The target is a SPOR domain-containing protein from a Cytophagales bacterium.

Target sequence: MPTTTGYEYQRGGHPFELRTGHHVVVAVFATYEGAERYTARLNYNGYPAAKFGYLSVREQYYVYISYSADDVGQARTERDRVRRINRDQFSKAWVLSVVDRE

Starting nanobody, numbered sequentially along the chain: QVKLEESGGGLVQAGRSLRLSCAASEHLSSFNAVGWFRQAPGKERESVAVIFILSGLLSYADSVKGRFTISRDNAKKTLYLQMNSLKPEDTAVYYCAALRAGRKFRASWGQGTQVTVSS

In silico complex, binder last:
């Protein structure tokens, strides 16, 4: 399975814009409310560091359980770990890499 | 449009504490989220601490977790950020934000308050 996806990212606009770097994504939502509810559910169910962010080029919200600014290898290791530990929920976890195109 | 006014910023030595306040012109419960964001020179604005109103969830940036506490006083329409164990890396302009979701996501921002942490 491909493990790295890079997207152009225009700075500014949305308060929850995804930062540049590598995110272990576990769900994608078209709406703020979907992302918030899913993230809250994760926070209350063993993933208190889960967050979500917006990607303007896709107009979607991405729920992620891990972030690495500089180390895609670390992100891939964490993706593989959560796929193993929580196969029922995260068998399809993937790494989203956001690049800065200013 | 909602008005937000930050206060409590200033120059402080590393290791010390500050408390930021944000007075809102509307009840905080009318928003989907309220929170504190910051921007250091040359860096992106980042989320520091957010209250998600309907779920009650509190979210903190990893760099501030355990040191900063977000809270609110609904009667005073005021949002707070208690900042303990401050580090030079916390130096930034801090913004209060009130956020509404809908067909378009809408954010209202305060003017910002400077926090400068000296070593």
């Amino acid at each position: 399975m491909p493990t790295t996806t890079g997207y152009e990212y225009q700075r500014g606009g949305h308060p929850f814009e995804l930062r540049t770097g590598h995110h272990v994504v576990v769900a994608v939502f078209a709406t703020y409310e979907g992302a918030e509810r899913y993230t809250a559910r994760l926070n209350y169910n063993g993933y208190p560091a889960a967050k979500f962010g917006y990607l303007s080029v896709r107009e979607q919200y991405y729920v992620y359980i891990s972030y690495s600014a500089d180390d895609v290898g670390q992100a891939r290791t964490e993706r593989d770990r959560v796929r193993r530990i929580n196969r029922d929920q995260f068998s399809k976890a993937w790494v989203l890499s956001v690049v800065d195109r200013e | 449009q909602v008005k937000l006014e930050e206060s409590g910023g200033g120059l402080v030595q590393a290791g010390r504490s500050l408390r930021l306040s944000c007075a809102a012109s509307e009840h905080l419960s009318s928003f989907n989220a309220v929170g504190w964001f910051r921007q250091a020179p040359g860096k992106e604005r980042e989320s520091v601490a957010v209250i998600f109103i309907l779920s009650g969830l509190l979210s903190y940036a990893d760099s501030v977790k355990g040191r900063f506490t977000i809270s609110r006083d609904n009667a005073k329409k005021t949002l707070y950020l208690q900042m303990n164990s401050l580090k030079p890396e916390d130096t930034a302009v801090y913004y209060c934000a009130a956020l509404r979701a809908g067909r378009k996501f809408r954010a209202s921002w305060g003017q910002g308050t400077q926090v400068t942490v000296s070593s």

All structures and binding outcomes here come from computation, not measurement.

The first mutant is p.Asn32Trp/p.Ser55Asp/p.Phe105Ile. In the binder, CDR1 Asn32 touches target Tyr32, CDR2 Ser55 hydrogen-bonds to target Glu36, and CDR3 Phe105 lies against target His14, Pro15, Phe16 and Tyr32. Basically, these edits push predicted binding far downward, and the starting design remains the current lead. No reliable pose emerges. Aspartate might repel target Glu36, but the edits cannot be judged separately here.

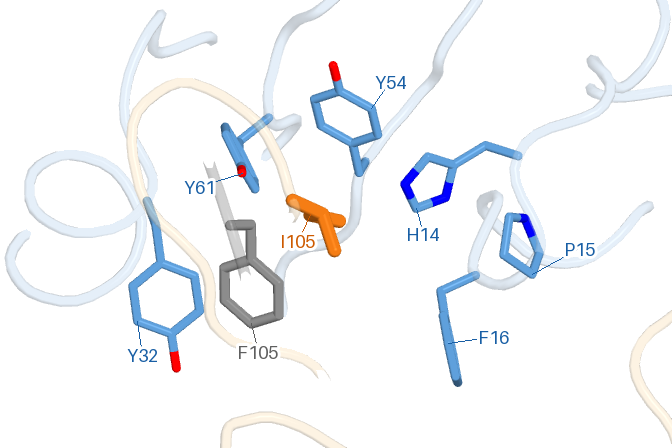
The p.Phe105Ile edit near target His14, Pro15, Phe16 and Tyr32, with the old side chain gray, the new one orange and target residues blue. Only one of the repeated predictions is pictured each time, with dashes for its possible hydrogen bonds; only those that persist from model to model count as bonds in the text.

In p.Gly56Leu/p.Phe105Arg, the binder replaces a CDR2 glycine that grazes target Tyr44, along with the same CDR3 ring. With these edits, the modelled association seems to deteriorate sharply. Leu56 finds no consistent partner, Arg105 turns to target Tyr54 and Tyr61, and binder Asp62 loses its salt bridge to target Lys51. Trading nonpolar packing for a charged chain may be costly, as may losing glycine's flexibility.

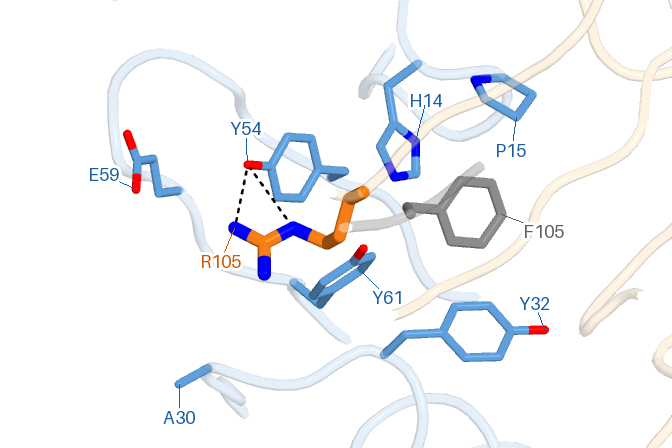
The p.Phe105Arg edit near target His14, Tyr54 and Tyr61.

The mutant p.Phe52Tyr/p.Ser59Trp/p.Ala101Leu enlarges three binder residues. Phe52 sits against target Phe16, Tyr32, Glu36 and Phe52, Ser59 brushes target Lys51, and Ala101 meets target Tyr32. What this produces is much weaker predicted binding. The complex cannot be placed with confidence, perhaps because of crowding at one or more sites.

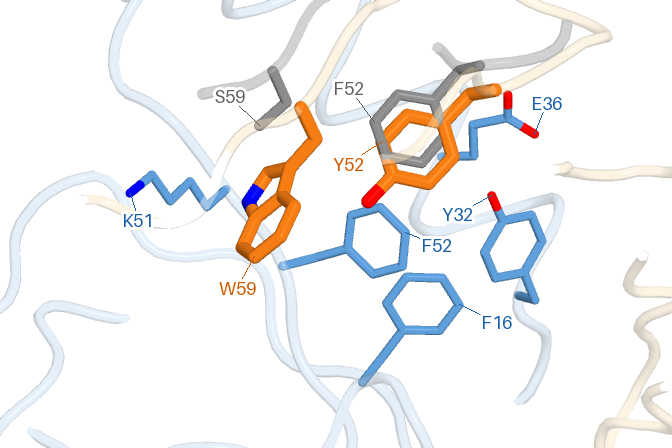
The p.Phe52Tyr/p.Ser59Trp edits near target Phe16, Glu36, Lys51 and Phe52.

On its own, p.Phe105Ile removes the binder ring that spans target His14, Pro15, Phe16 and Tyr32. Once it is in the sequence, affinity is expected to be about unchanged, and the current lead stands. Ile105 reaches only target His14. Binder Asn32 gains a backbone hydrogen bond to target Tyr32, while binder Phe37 loses target Phe16. The ring thus appears dispensable, and isoleucine alone cannot explain the first mutant.

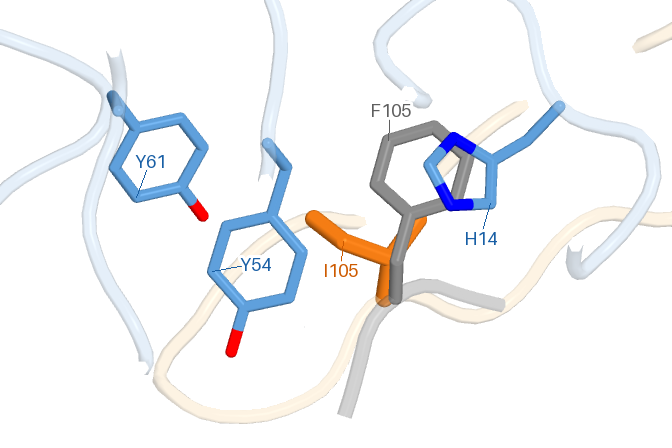
The p.Phe105Ile edit near target His14, Tyr54 and Tyr61, with the old binder laid onto the new pose.

Next, p.Ser55Met/p.Ala101Tyr replaces the binder's hydroxyl partner for target Glu36 and its alanine beside target Tyr32. Basically, the pair pushes predicted binding downward. Met55 rests on target Glu36, Arg37 and Ala40, with a backbone hydrogen bond to Glu36, and Tyr101 still meets target Tyr32. Added packing may not repay the lost hydroxyl, or tyrosine may be too bulky.

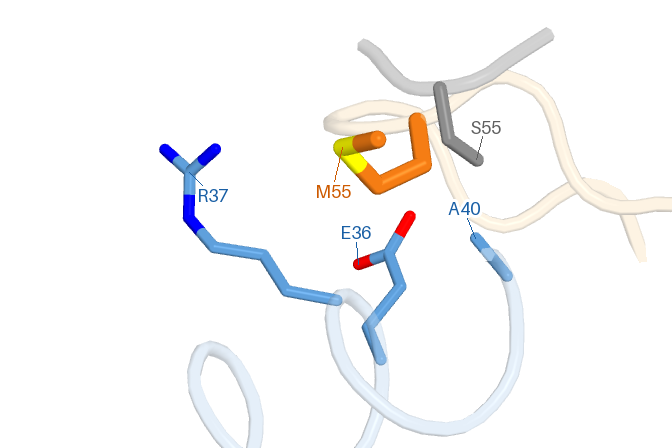
The p.Ser55Met edit near target Glu36, Arg37 and Ala40.

The mutant p.Ala33Arg/p.Phe105Met alters a CDR1 alanine in faint contact with target Tyr32, plus the binder ring over the target's His14 to Phe16 loop. With both edits, the predicted association seems to deteriorate greatly. No dependable pose is found. Since position 105 tolerates isoleucine, the long, charged arginine near an aromatic surface is the likelier culprit, though it is not tested alone.

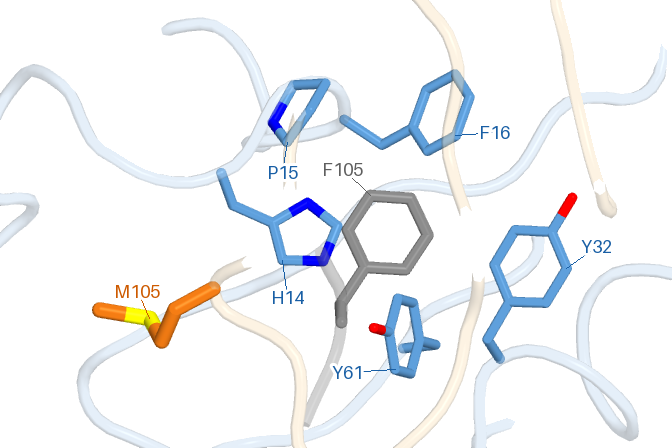
The p.Phe105Met edit near target His14, Pro15, Phe16 and Tyr32, with the mutant laid onto the earlier design's pose.

In p.Leu54Ile/p.Phe105Lys/p.Ala107Asn, the binder changes Leu54, which skims target Glu36, and Phe105 and Ala107, which both touch target Pro15. What these edits produce is far weaker modelled binding. Ile54 and Asn107 keep their predecessors' contacts, but Lys105 only brushes target Tyr54 and Tyr61. Binder Tyr60 and Asp62 both release target Lys51. The resemblance to the arginine mutant suggests that positive charge suits position 105 poorly, although neither mutant isolates it.

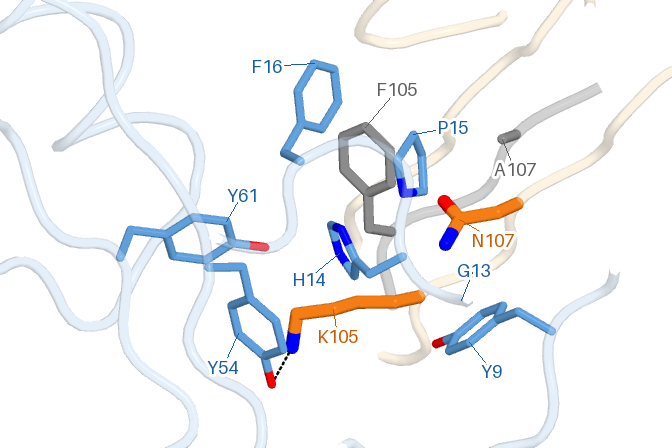
The p.Phe105Lys/p.Ala107Asn edits near target His14, Pro15, Tyr54 and Tyr61.

The mutant p.Leu99Phe/p.Phe105Asn changes two CDR3 residues that share target Pro15 and Phe16. Once the pair is in the sequence, predicted affinity is higher, and this becomes the current lead. Phe99 covers target His14, Pro15, Phe16 and Tyr32, as Phe105 did, while Asn105 touches target His14 and hydrogen-bonds to target Tyr61. Binder Ala33 also reaches target Phe16. The ring may fit this patch better from position 99, leaving room for a polar neighbor, but the credit belongs to the pair.

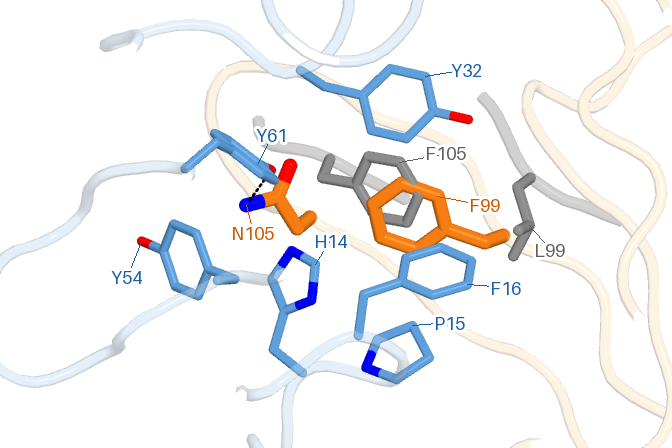
The p.Leu99Phe/p.Phe105Asn edits near target His14, Pro15, Phe16, Tyr32 and Tyr61.

In the current lead, binder Asn32 touches target Tyr32 and makes a backbone hydrogen bond to it, and p.Asn32Tyr puts a ring there. Basically, this edit pushes predicted binding steeply downward. The pose becomes uncertain. Aromatic rings often stack well, but this site may lack the space.

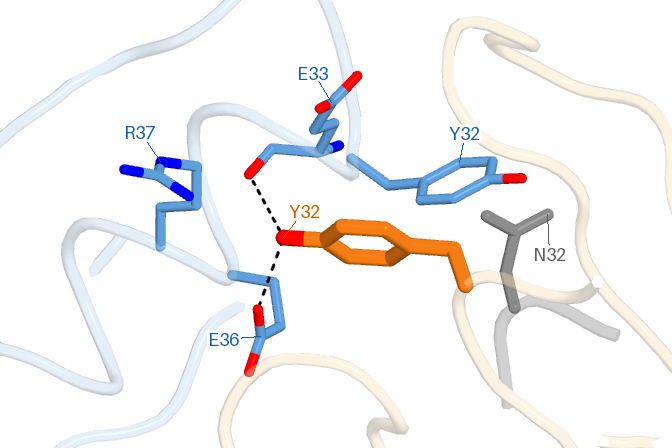
The p.Asn32Tyr edit near target Tyr32, Glu33 and Glu36.

The mutant p.Phe52Trp/p.Ser55Lys/p.Ala107Gln replaces the binder ring against target Phe16, Glu36 and Phe52, the serine bonded to target Glu36, and the alanine on target Pro15. With these edits, the computed association seems to deteriorate severely. No trustworthy pose results. Lysine could in principle pair with glutamate, but three larger side chains may overfill the interface.

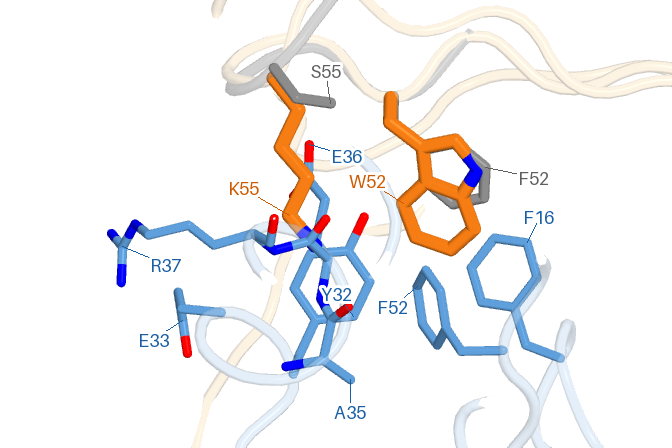
The p.Phe52Trp/p.Ser55Lys edits near target Phe16, Glu36 and Phe52, with the mutant laid onto the earlier design's pose.

In p.Leu54Val/p.Phe99Leu, the binder shortens a residue lightly touching target Glu36 and Arg37 and gives up its ring on target His14, Pro15, Phe16 and Tyr32. What this produces is much weaker predicted binding. The binder has no convincing placement. Leu99 serves alongside Phe105 or Ile105, so with Asn105 the patch may lack nonpolar cover. Valine could also contribute.

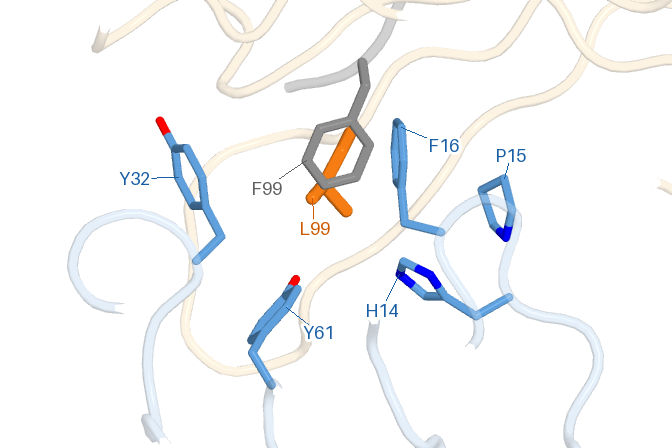
The p.Phe99Leu edit near target His14, Pro15, Phe16 and Tyr32.

The edit p.Asn32Phe returns to the binder asparagine against target Tyr32. Once it is in the sequence, affinity is expected to be far lower. Again the pose is unresolved. Phenylalanine lacks tyrosine's hydroxyl yet fares similarly, which points to ring bulk or loss of the amide, and fits the earlier tryptophan mutant too.

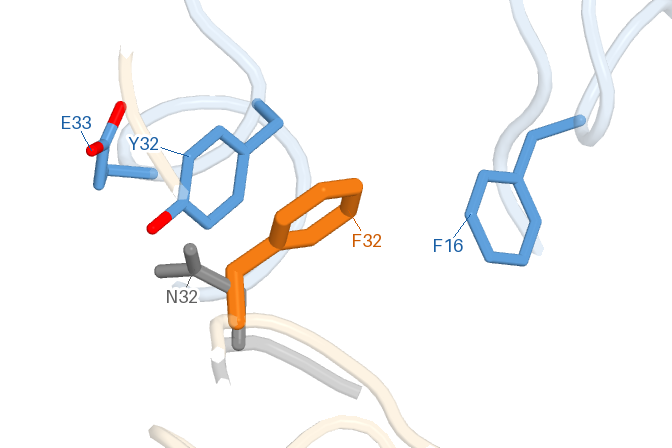
The p.Asn32Phe edit near target Phe16, Tyr32 and Glu33.

With p.Phe52Arg, a charged chain replaces the binder ring against target Phe16, Glu36 and Phe52. Basically, the edit pushes modelled binding downward. Arg52 retains the latter two partners and hydrogen-bonds to target Asn43, but leaves target Phe16. Binder Glu46 also loses a salt bridge to target Arg19. The new polar bond apparently cannot replace aromatic packing.

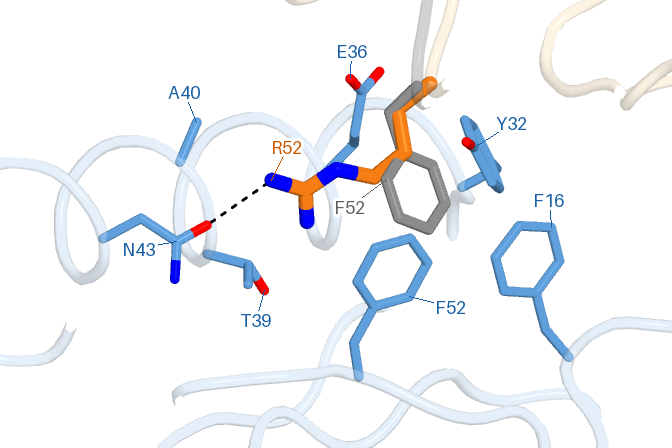
The p.Phe52Arg edit near target Phe16, Glu36, Asn43 and Phe52.

The mutant p.Leu57Met changes a CDR2 leucine resting on the target helix at Ala40 and Asn43. With this edit, the predicted association seems to improve, making it the current lead. Met57 keeps both partners and adds target Thr39, while binder Trp109 picks up target Gln10. A flexible, unbranched chain probably follows the helix surface more closely.

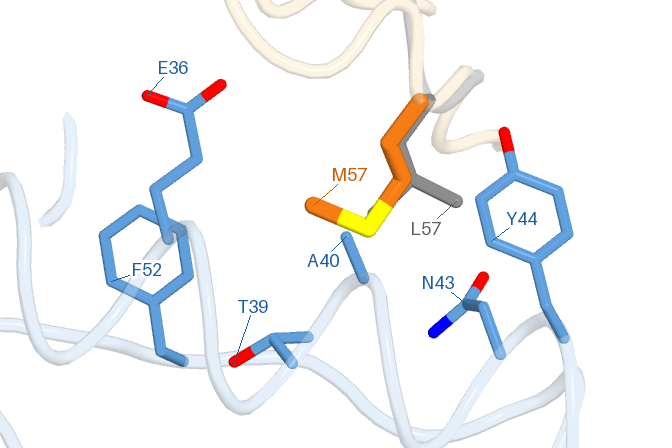
The p.Leu57Met edit near target Thr39, Ala40 and Asn43.

The edit p.Val50Asp replaces a CDR2 valine lying against target Phe16. What it produces is weaker predicted binding, so the current lead stays. Asp50 hardly reaches that ring, and binder Trp109 loses target Gln10. A carboxylate is costly to shield from water and likely makes a poor neighbor for phenylalanine.

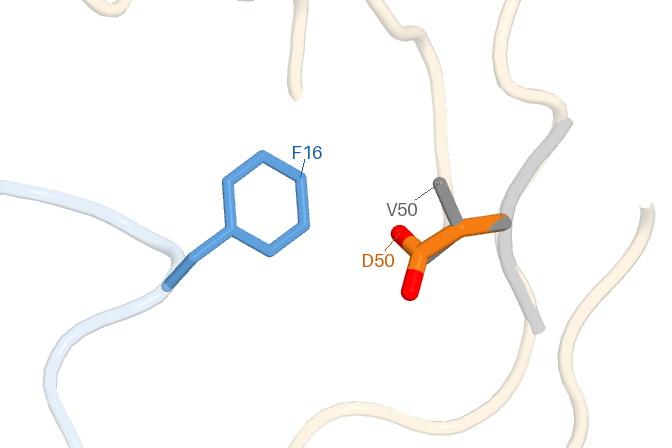
The p.Val50Asp edit beside target Phe16.

In p.Ile53Phe/p.Ala101Ser/p.Arg106Tyr, the binder changes Ile53, which grazes target Glu36, Ala101, which touches target Tyr32, and Arg106, which has no persistent partner. Once these edits are in the sequence, computed affinity is higher, and the mutant becomes the current lead. The new residues make much the same contacts as the old, so these do not explain the gain. The pose shifts, however. Binder Phe37 meets target Phe16, and binder Glu44 engages target Arg19 and the Thr20 backbone, while a few contacts lapse, including binder Asn32's backbone bond. No single edit can be credited.

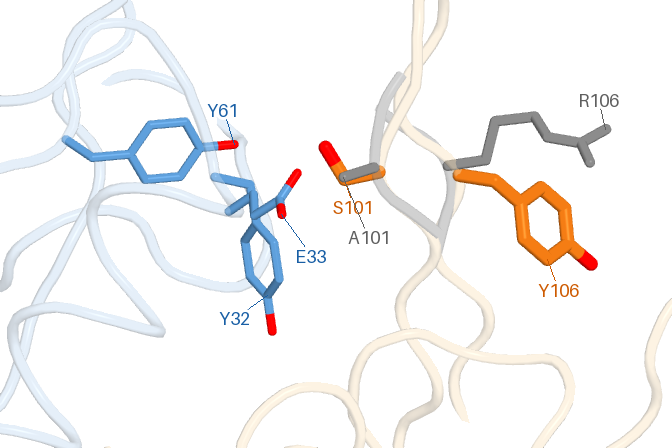
The p.Ala101Ser/p.Arg106Tyr edits near target Tyr32, Glu33 and Tyr61.

This is the best design overall, carrying p.Ile53Phe/p.Leu57Met/p.Leu99Phe/p.Ala101Ser/p.Phe105Asn/p.Arg106Tyr. It has a confidently modelled interface and is predicted to bind far better than the starting nanobody.

Final sequence: QVKLEESGGGLVQAGRSLRLSCAASEHLSSFNAVGWFRQAPGKERESVAVIFFLSGMLSYADSVKGRFTISRDNAKKTLYLQMNSLKPEDTAVYYCAAFRSGRKNYASWGQGTQVTVSS

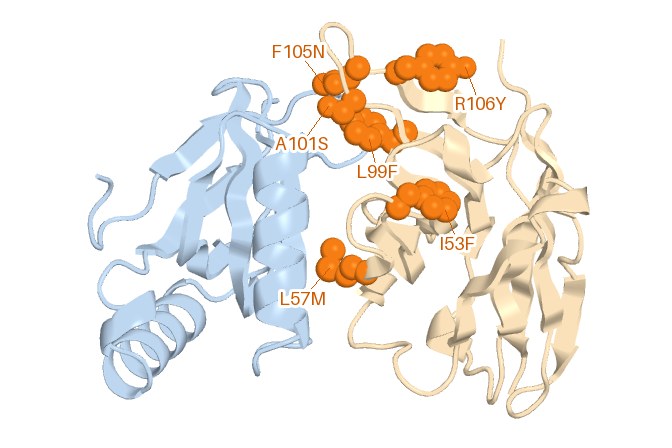
The whole final complex, with the target pale blue, the binder pale orange and side chains that differ from the start as orange spheres.

For this target, the predictions favor nonpolar cover over His14, Pro15, Phe16 and Tyr32. The binder supplies it through Phe99, paired with a small, neutral Asn105, and through Val50 and Phe52 against target Phe16. Along the target helix, they favor flexible methionine at binder position 57, and the best design keeps Ser55 hydrogen-bonded to target Glu36. It also keeps compact residues at binder positions 32, 33, 101 and 107, and salt bridges from framework Glu46 and Asp62 to target Arg19 and Lys51.

The clearest things to avoid, each predicted from single edits, are aromatic rings at binder position 32, aspartate at 50 and arginine at 52. More tentatively, since the evidence comes from combined edits, the predictions disfavor positive charge at binder position 33 or 105, replacing Ser55, and larger side chains at 52 or 101.